Interviewer: Let's start with the surface this binder covers. The target is a DUF5069 domain-containing protein from Candidatus Manganitrophaceae, and the binder is an 88-residue minibinder.
Target sequence: MKEKAPDLTKAFPRSPKEKLGGYAHLARMADKARAKGAGTLGEYLYPCPLDQALLKFLGLDGDLFQKAAVELGDQDLLKWFQHNAKVHTPEQIDAWNREFLSRTPQDEESRWRFLKTRERVAPNRTDVTSWIDLLDLEEGREVPQRTVKR
Starting binder: SPRAPLEDQIFMLRAFLRLLREEGEREVAERAEAELRRRMAEAGEDGEPSVEGPEELYRALRSYYERGEATAEELFERVLRILEAPRR

Backbone model:
Amino acid sequence: MKEKAPDLTKAFPRSPKEKLGGYAHLARMADKARAKGAGTLGEYLYPCPLDQALLKFLGLDGDLFQKAAVELGDQDLLKWFQHNAKVHTPEQIDAWNREFLSRTPQDEESRWRFLKTRERVAPNRTDVTSWIDLLDLEEGREVPQRTVKR
Amino acid sequence: SPRAPLEDQIFMLRAFLRLLREEGEREVAERAEAELRRRMAEAGEDGEPSVEGPEELYRALRSYYERGEATAEELFERVLRILEAPRR
């Protein structure tokens, strides 16, 4: 079943926490790839750095993924995925998802970029330290109170 | 190329301008203020730029500046790259 391309000038893509085929971010990446194909990507970027990380883990070319996502709905995209992506064990997928969902700024410029957005959208949420939580905050989704690590 | 939202750009420049004024970096401060005023005008805001808040971002920029590893000019160049970077 073919998915309708989202208009990302008017709506948000799915959360990077949402799984497709067991992979975090894959649902969101498909939304952005489809929107790029439809010319409705707006201010979003495909492939963004988070997309590039997932594509590398999957062993997929970003342009080939885009073509598949545009032509195929999620169900058929997963069938295409099974024949084209690297094969991973459930343990490898779980480890990837945990690492991906916990990514934090790794250098000063990334930290400044993170802080400018967090302070603008949610200045009292200093418990939010991951890129993925920040994306959810920016896009108006609930982010549970996190335990601050010492 | 895609740019950060205008509001984020204003927020970043306010924090940086505060640092530059406090350190007496007059020439870089004048350029940073010009960049800020341009974006404020684009957003429909007039008047003097406020440099109060964003406190956490300001502290991060100040901590980096105090390491002495970059001149104010080099830091300005890095700030400008962040303003031009994709948001998402």
What does that surface look like?

Designer: Its centre is a target helix running from Glu108 to Arg120, mostly charged, with Trp112 and Leu115 as greasy spots. Beside it lie Glu138 and a stretch around Tyr44, Leu45 and Cys48. The binder lays three helices and its C-terminal tail across this. In helix 1, Asp8 forms salt bridges with target Lys116 and Arg120, and Met12 packs on target Trp112. In helix 3, Glu56 pairs with target Arg118, while Leu57 and Leu61 pack on Trp112. In helix 4, Ile82 packs on Trp112, and Arg81 pairs with target Glu109. In the tail, Arg87 pairs with target Glu138.

The structures are models, and each effect on binding was judged by computer, from a model's own rating of the interface, not measured. Whether any of these designs really binds is unknown.

Interviewer: Take the starting design as the reference. Is alanine in place of Pro2 expected to be affinity-enhancing or affinity-reducing?

Designer: Expected to be neither, so the reference stays. Pro2 sits at the start of helix 1 and has no steady contact with the target, and neither does Ala2. With nothing touching the target before or after, a small change here probably has little to act on.

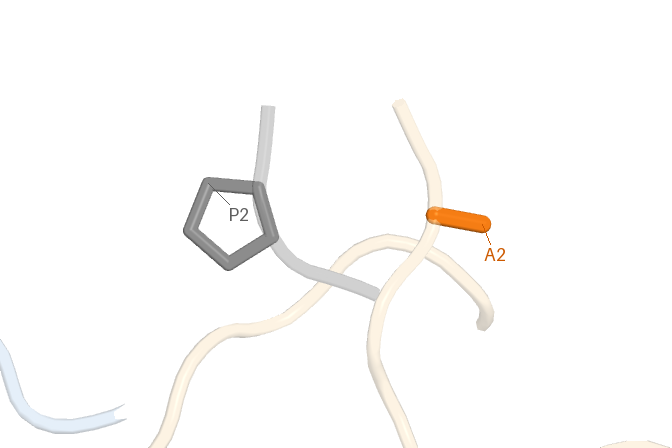
Alanine in place of Pro2, with the old binder (gray side chain) laid onto the new pose (orange side chain); no target residue, which would be blue, is close enough to be drawn. The close-ups each come from a single predicted structure, whose polar contacts are dashed; a bond that most other predictions lack is treated as absent in the text.

Interviewer: Is phenylalanine in place of Glu56 expected to increase the affinity of the binder for the target?

Designer: No; a decrease is expected, and the reference is kept. Glu56, in helix 3, packs on target Leu115 and Glu119 and forms a salt bridge with target Arg118. Phe56 keeps the backbone hydrogen bond to Glu119 and packs on Glu119 and Thr126, but the salt bridge and the Leu115 contact are gone. A likely reason is that an uncharged ring can't form a salt bridge with Arg118.

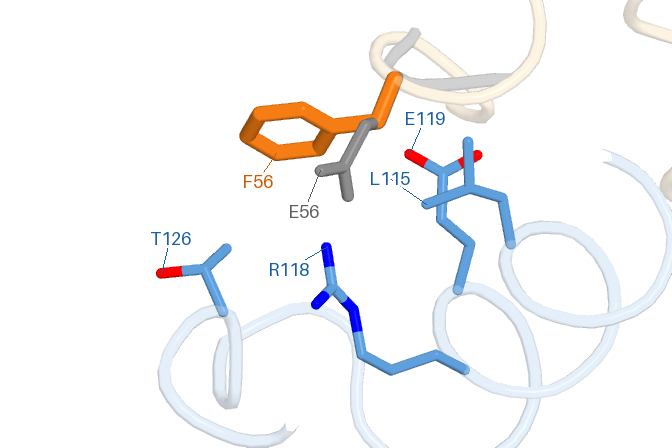
Phenylalanine in place of Glu56, near target Leu115, Arg118, Glu119 and Thr126.

Interviewer: How does the double variant with serine in place of Val51 and glutamate in place of Leu57 look for binding?

Designer: Very poor; binding is predicted to deteriorate badly, and the reference holds. Val51 is in a loop with no steady target contact. Leu57, in helix 3, packs on target Trp112, Leu115 and Lys116. The model can't place this variant with any confidence, so there are no new contacts to read. Putting a charge where leucine met Trp112 and Leu115 may be the problem, but this pair alone can't separate the two substitutions.

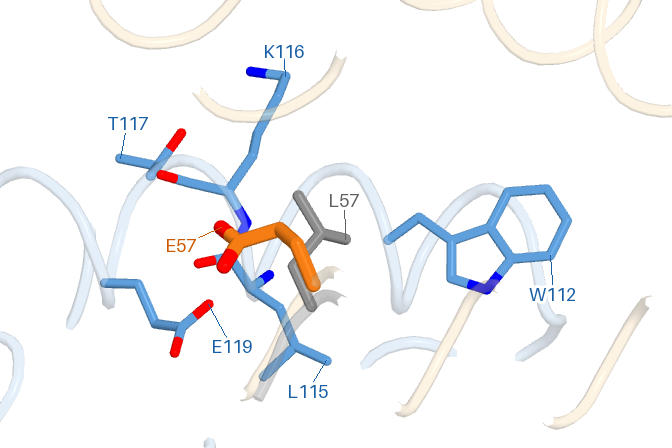
Glutamate in place of Leu57, laid onto the earlier design's pose, near target Trp112, Leu115, Lys116, Thr117 and Glu119.

Interviewer: Now lysine in place of Glu7, together with lysine in place of Arg81. Is this binder a worse binder after those substitutions than the reference is?

Designer: No, it is predicted to bind about the same, so the reference doesn't change. Glu7, in helix 1, packs on target Arg120; Lys7 only grazes it. Arg81, in helix 4, has a salt bridge with target Glu109, and Lys81 makes just a slight contact there. Pro54 of the binder gains packing on target Glu119, while Glu55 loses its backbone hydrogen bond to that residue. The contacts don't say why the losses cost so little.

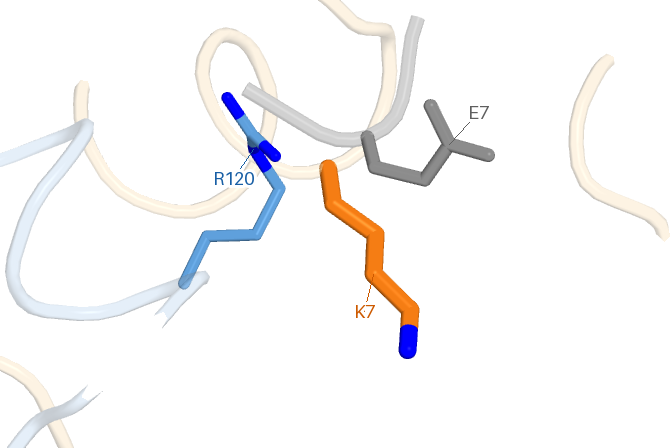
Lysine in place of Glu7, near target Arg120.

Interviewer: We are trying to decide which designs to keep, so may I ask whether the variant with proline in place of Glu55 and isoleucine in place of Leu57 should bind the target worse than the reference?

Designer: No, about the same as the reference by prediction, and the reference remains. Both original residues, in helix 3, have backbone hydrogen bonds to target Glu119, and both bonds vanish. Ile57 still packs on target Leu115 and Lys116 but loses Trp112. Pro54 picks up packing on Glu119. Isoleucine is as greasy as leucine, which may be why the pair is tolerated.

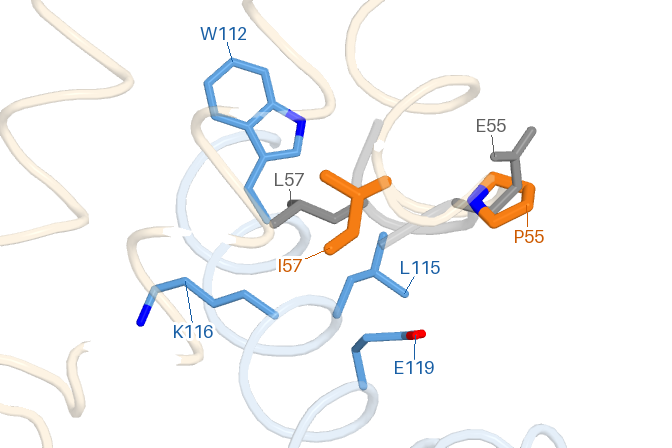
Isoleucine in place of Leu57 and proline in place of Glu55, near target Trp112, Leu115, Lys116 and Glu119.

Interviewer: Is tyrosine in place of Met12 expected to be affinity-enhancing or affinity-reducing?

Designer: Expected to be strongly reducing, so the reference stands. Met12, in helix 1, packs on target Trp112 and Lys116. With Tyr12 the model gives no placement it trusts, so the new contacts can't be described. Tyrosine brings a polar hydroxyl to a spot where methionine offers only a greasy chain, and that may count against it.

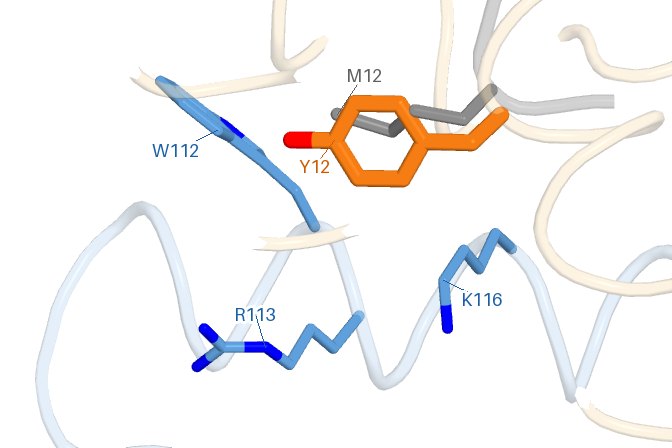
Tyrosine in place of Met12, near target Trp112, Arg113 and Lys116.

Interviewer: Is the pair of glutamine in place of Glu55 and tryptophan in place of Glu56 expected to increase the affinity of the binder for the target?

Designer: No; a large decrease is expected, and the reference is unchanged. Glu55 offers a backbone hydrogen bond to target Glu119, and Glu56 the salt bridge with target Arg118. The variant has no reliable modelled pose. Trp56, like Phe56 earlier, has no charge to offer Arg118, which may contribute, though Gln55 came along too and its share is unknown.

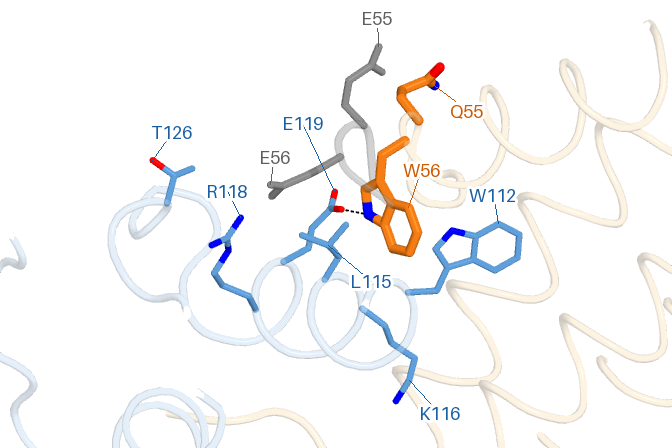
Tryptophan in place of Glu56 and glutamine in place of Glu55, near target Trp112, Leu115, Lys116, Arg118, Glu119 and Thr126.

Interviewer: At the very end of the tail, how does glutamate in place of Arg88 look for binding?

Designer: Unremarkable, with binding predicted to be unchanged, so the reference carries on. Arg88 makes only slight contact with target Tyr44, Leu45, Cys48 and Leu135. Glu88 gains far more on paper: salt bridges with target Arg28 and Lys32, a backbone hydrogen bond with Leu45, and packing on Cys48 and Leu135. It also sits close to target Asp51, and that like-charge repulsion may offset part of the gain.

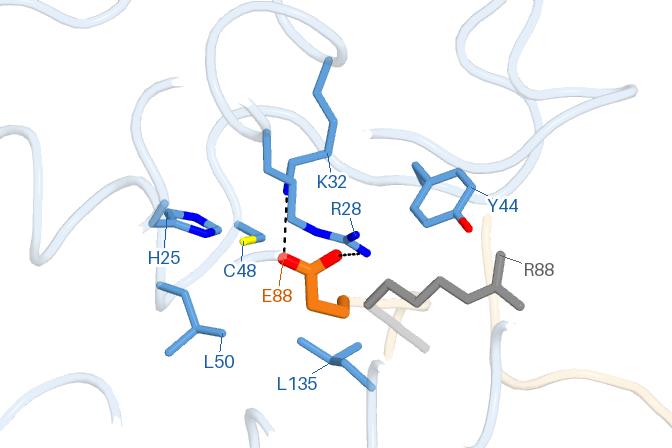
Glutamate in place of Arg88, near target His25, Arg28, Lys32, Tyr44, Cys48, Leu50 and Leu135.

Interviewer: Next door, is this binder a worse binder after tyrosine in place of Arg87 than the reference is?

Designer: Yes, it is predicted to bind worse, and the reference is retained. Arg87 has a salt bridge with target Glu138. Tyr87 replaces it with a hydrogen bond to Glu138 and packs on target Leu50, Trp131 and Leu135. But the whole pose shifts, and helix 1's Asp8 loses its salt bridge with target Lys116, its hydrogen bond to Thr117 and its packing on Arg120. Those losses probably outweigh the new tail contacts.

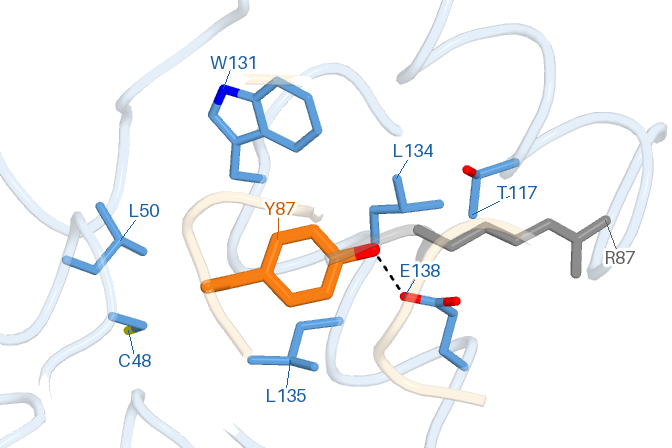
Tyrosine in place of Arg87, with the old binder laid onto the new pose, near target Cys48, Leu50, Thr117, Trp131, Leu134, Leu135 and Glu138.

Interviewer: We are still deciding which designs to keep, so should the variant with only glutamate in place of Leu57 bind the target worse than the reference?

Designer: Yes, far worse than the reference by prediction, so the reference stays put. Leu57's packing on target Trp112, Leu115 and Lys116 has no dependable replacement, because the model again can't settle on a pose. This isolates the substitution: Glu57 is enough for a large predicted loss without any change at Val51. A charged side chain probably suits this greasy contact badly.

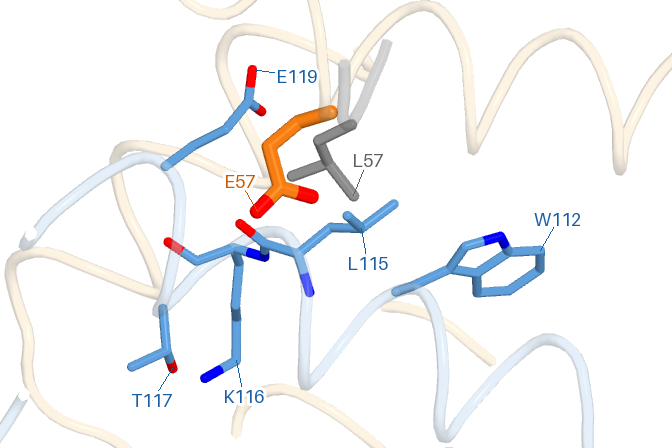
Glutamate in place of Leu57 on its own, laid onto the earlier design's pose, near target Trp112, Leu115, Lys116, Thr117 and Glu119.

Interviewer: Is the combination of phenylalanine in place of Met12 and phenylalanine in place of Arg88 expected to be affinity-enhancing or affinity-reducing?

Designer: Expected to be enhancing, and this variant becomes the new reference. Phe12 packs on target Trp112 and Lys116, just as Met12 does. Phe88 changes more: where Arg88 made slight contact, it packs on target Cys48, Pro49, Leu50, Arg113, Trp131 and Leu135, and its backbone hydrogen-bonds to Arg28. The broader greasy contact in the tail may explain the gain, but the two substitutions came together, so neither can be credited alone.

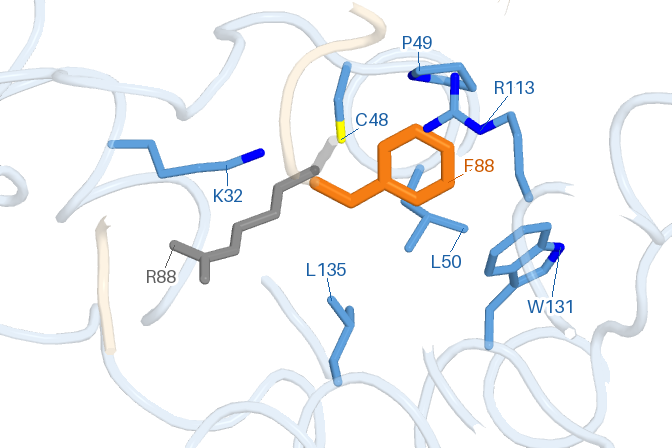
Phenylalanine in place of Arg88, near target Lys32, Cys48, Pro49, Leu50, Arg113, Trp131 and Leu135.

Interviewer: Against that new reference, is the pair of glutamate in place of Pro2 and methionine in place of Ile82 expected to increase the affinity of the binder for the target?

Designer: No; a decrease is expected, and the reference with Phe12 and Phe88 is kept. In this reference Pro2 packs on target Thr9, Lys10, Ala11 and Phe12. Glu2 gives that up for a faint touch on Gly42 and Glu43, where its negative charge may be unwelcome beside another. Met82, in helix 4, still packs on target Glu109, Trp112 and Arg113 but loses Lys116. Which substitution does the harm can't be told.

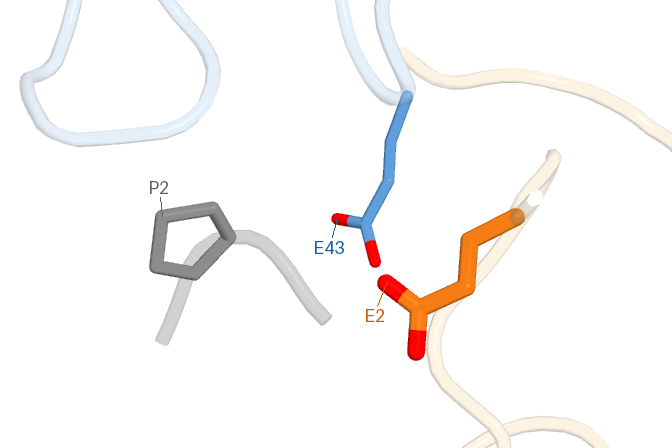
Glutamate in place of Pro2, with the old binder laid onto the new pose, near target Glu43.

Interviewer: How does arginine in place of Pro5 look for binding?

Designer: Promising: binding is predicted to improve, and Arg5 joins the reference. Pro5, near the start of helix 1, only brushes target Glu43. Arg5 packs on it. The opposite charges probably help, although the model shows packing rather than a defined salt bridge.

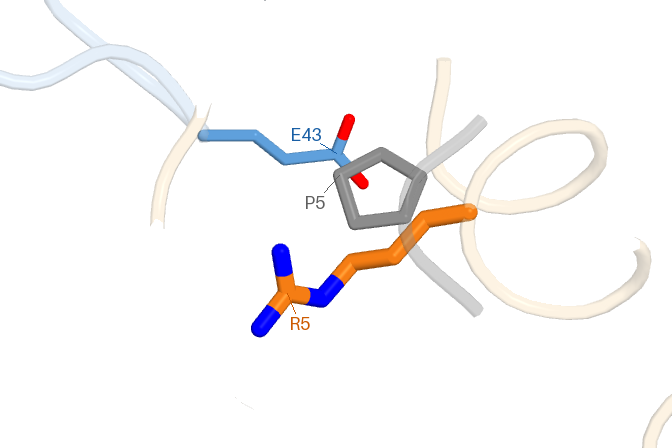
Arginine in place of Pro5, near target Glu43.

Interviewer: Back in helix 4, is this binder a worse binder after tyrosine in place of Ile82 than the reference is?

Designer: Yes, it is predicted to bind far worse, so the reference with Arg5 stays. Ile82 packs on target Glu109, Trp112, Arg113 and Lys116. Tyr82 keeps Glu109 and Arg113 but loses Trp112 and Lys116. Tyrosine is bulkier and more polar than isoleucine, and probably fits this place less well.

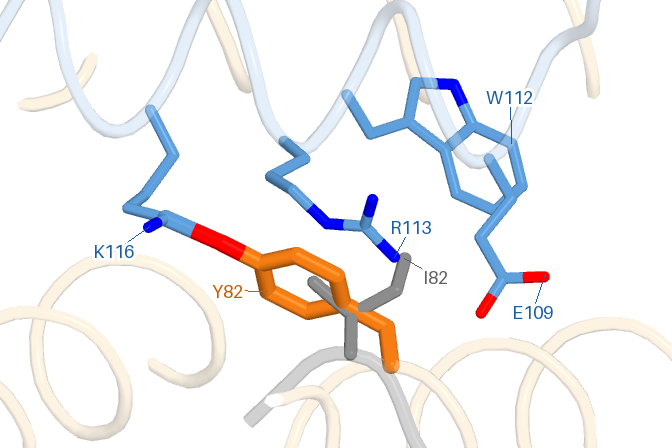
Tyrosine in place of Ile82, near target Glu109, Trp112, Arg113 and Lys116.

Interviewer: For the list of designs to keep, should the variant with tryptophan in place of Phe88 bind the target worse than the reference?

Designer: No, it should bind better by prediction, and it becomes the reference. Trp88 still packs on target Cys48, Pro49, Leu50, Arg113 and Trp131, though not on Leu135, and its backbone hydrogen bond goes to Lys32 instead of Arg28. The contact list is no longer than before, so the gain may come from the larger aromatic surface.

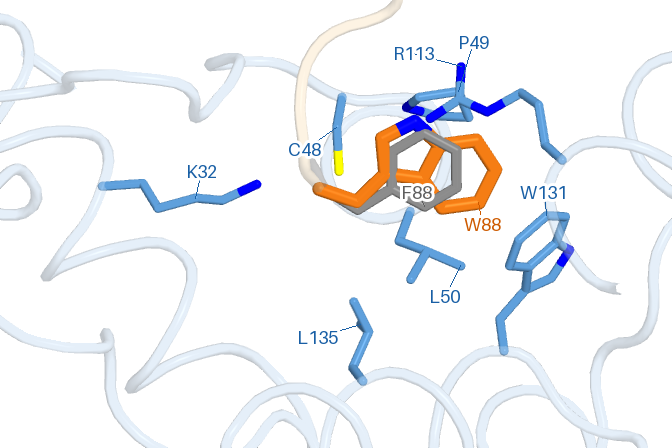
Tryptophan in place of Phe88, near target Lys32, Cys48, Pro49, Leu50, Arg113, Trp131 and Leu135.

Interviewer: Is tryptophan in place of Phe11 expected to be affinity-enhancing or affinity-reducing?

Designer: Expected to be neither, so the reference keeps Phe11. Both Phe11 and Trp11, in helix 1, pack on target Lys116, Glu119 and Arg120. One aromatic side chain takes over from another with the same neighbours, which fits the flat prediction.

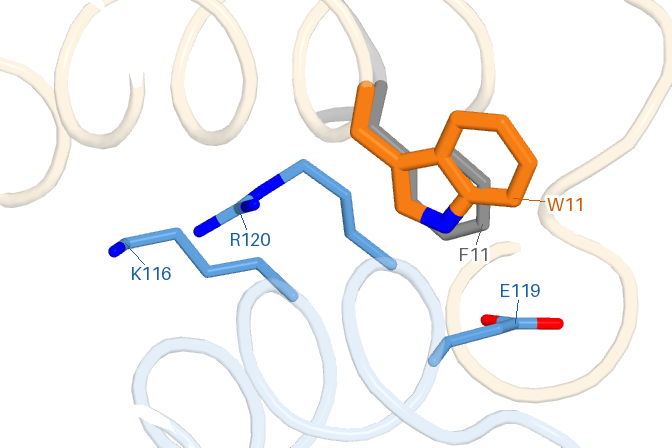
Tryptophan in place of Phe11, near target Lys116, Glu119 and Arg120.

Interviewer: Is tyrosine in place of Leu75 expected to increase the affinity of the binder for the target?

Designer: No; no change is expected, and Leu75 stays in the reference. Leucine and tyrosine at this helix 4 position both pack on target Trp112. Elsewhere, Ala4 gains a backbone hydrogen bond to target Arg120 and Arg78 a salt bridge with target Glu109. The contacts don't explain why those extras bring no predicted benefit.

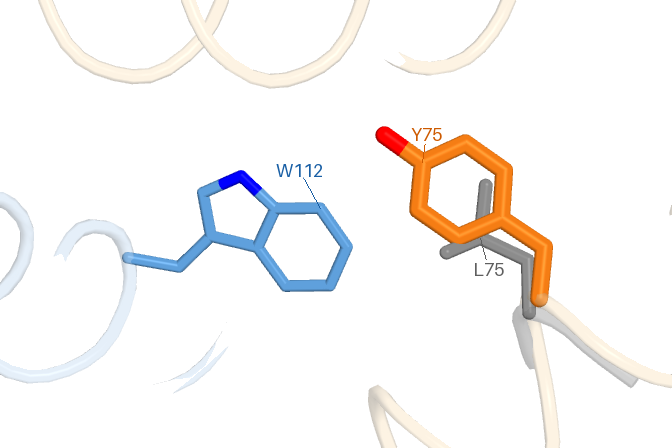
Tyrosine in place of Leu75, near target Trp112.

Interviewer: How does the double variant with arginine in place of Tyr64 and glutamate in place of Ile82 look for binding?

Designer: Poor; binding is predicted to deteriorate, and the reference is unchanged. Tyr64, in helix 3, packs on target Glu108 and Trp112; Arg64 keeps Trp112 and adds a salt bridge with Glu108. Glu82 gains a salt bridge with target Arg113 but loses the packing on Trp112 and Lys116. Leu75 also loses Trp112, and Arg81 its salt bridge with Glu109. The lost greasy contact probably matters, but the two substitutions aren't separated.

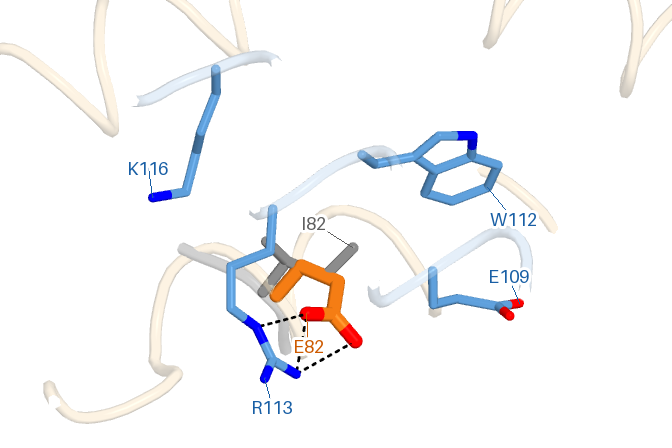
Glutamate in place of Ile82, near target Glu109, Trp112, Arg113 and Lys116.

Interviewer: So which design is the overall best?

Designer: The one with Arg5, Phe12 and Trp88, which is predicted to bind far better than the starting design.
Final binder: SPRARLEDQIFFLRAFLRLLREEGEREVAERAEAELRRRMAEAGEDGEPSVEGPEELYRALRSYYERGEATAEELFERVLRILEAPRW

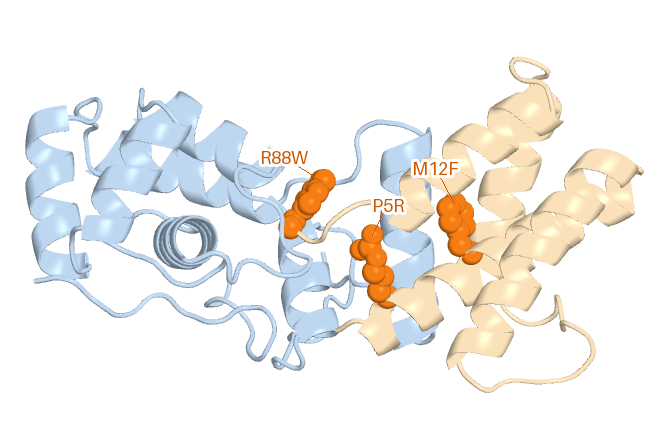
The whole final complex, with the target in pale blue, the binder in pale orange, and the side chains that differ from the start as orange spheres.

Interviewer: What does this target want from a binder?

Designer: The predictions favor a greasy core against target Trp112, Leu115 and Lys116. At position 57 that means leucine; isoleucine holds up alongside Pro55, while glutamate is to be avoided. At position 82 isoleucine is favored. Tyrosine there looks very costly, and methionine and glutamate appear only in weaker pairs, so their own effects are uncertain. Position 12 takes methionine or phenylalanine but not tyrosine. Position 75 accepts leucine or tyrosine, and position 11 phenylalanine or tryptophan.

Around that core, charges should match. Glutamate at position 56 faces target Arg118, and phenylalanine there is predicted to weaken binding. In the final model Asp8 pairs with target Lys116 and Arg120, and Arg87 with Glu138 and Glu139; tyrosine at 87 is disfavored. Arginine at position 5 suits target Glu43. Not every charge is critical, since lysines at 7 and 81 together change little in the predictions.

At the tail's end, the predictions favor a broad aromatic side chain over the patch formed by target Cys48, Pro49, Leu50, Arg113 and Trp131. Tryptophan at 88 is preferred to phenylalanine, and glutamate is no better than the original arginine despite its salt bridges. The main things to avoid are a charge in the greasy core, an uncharged ring opposite Arg118, and the assumption that a longer contact list means a better predicted binder.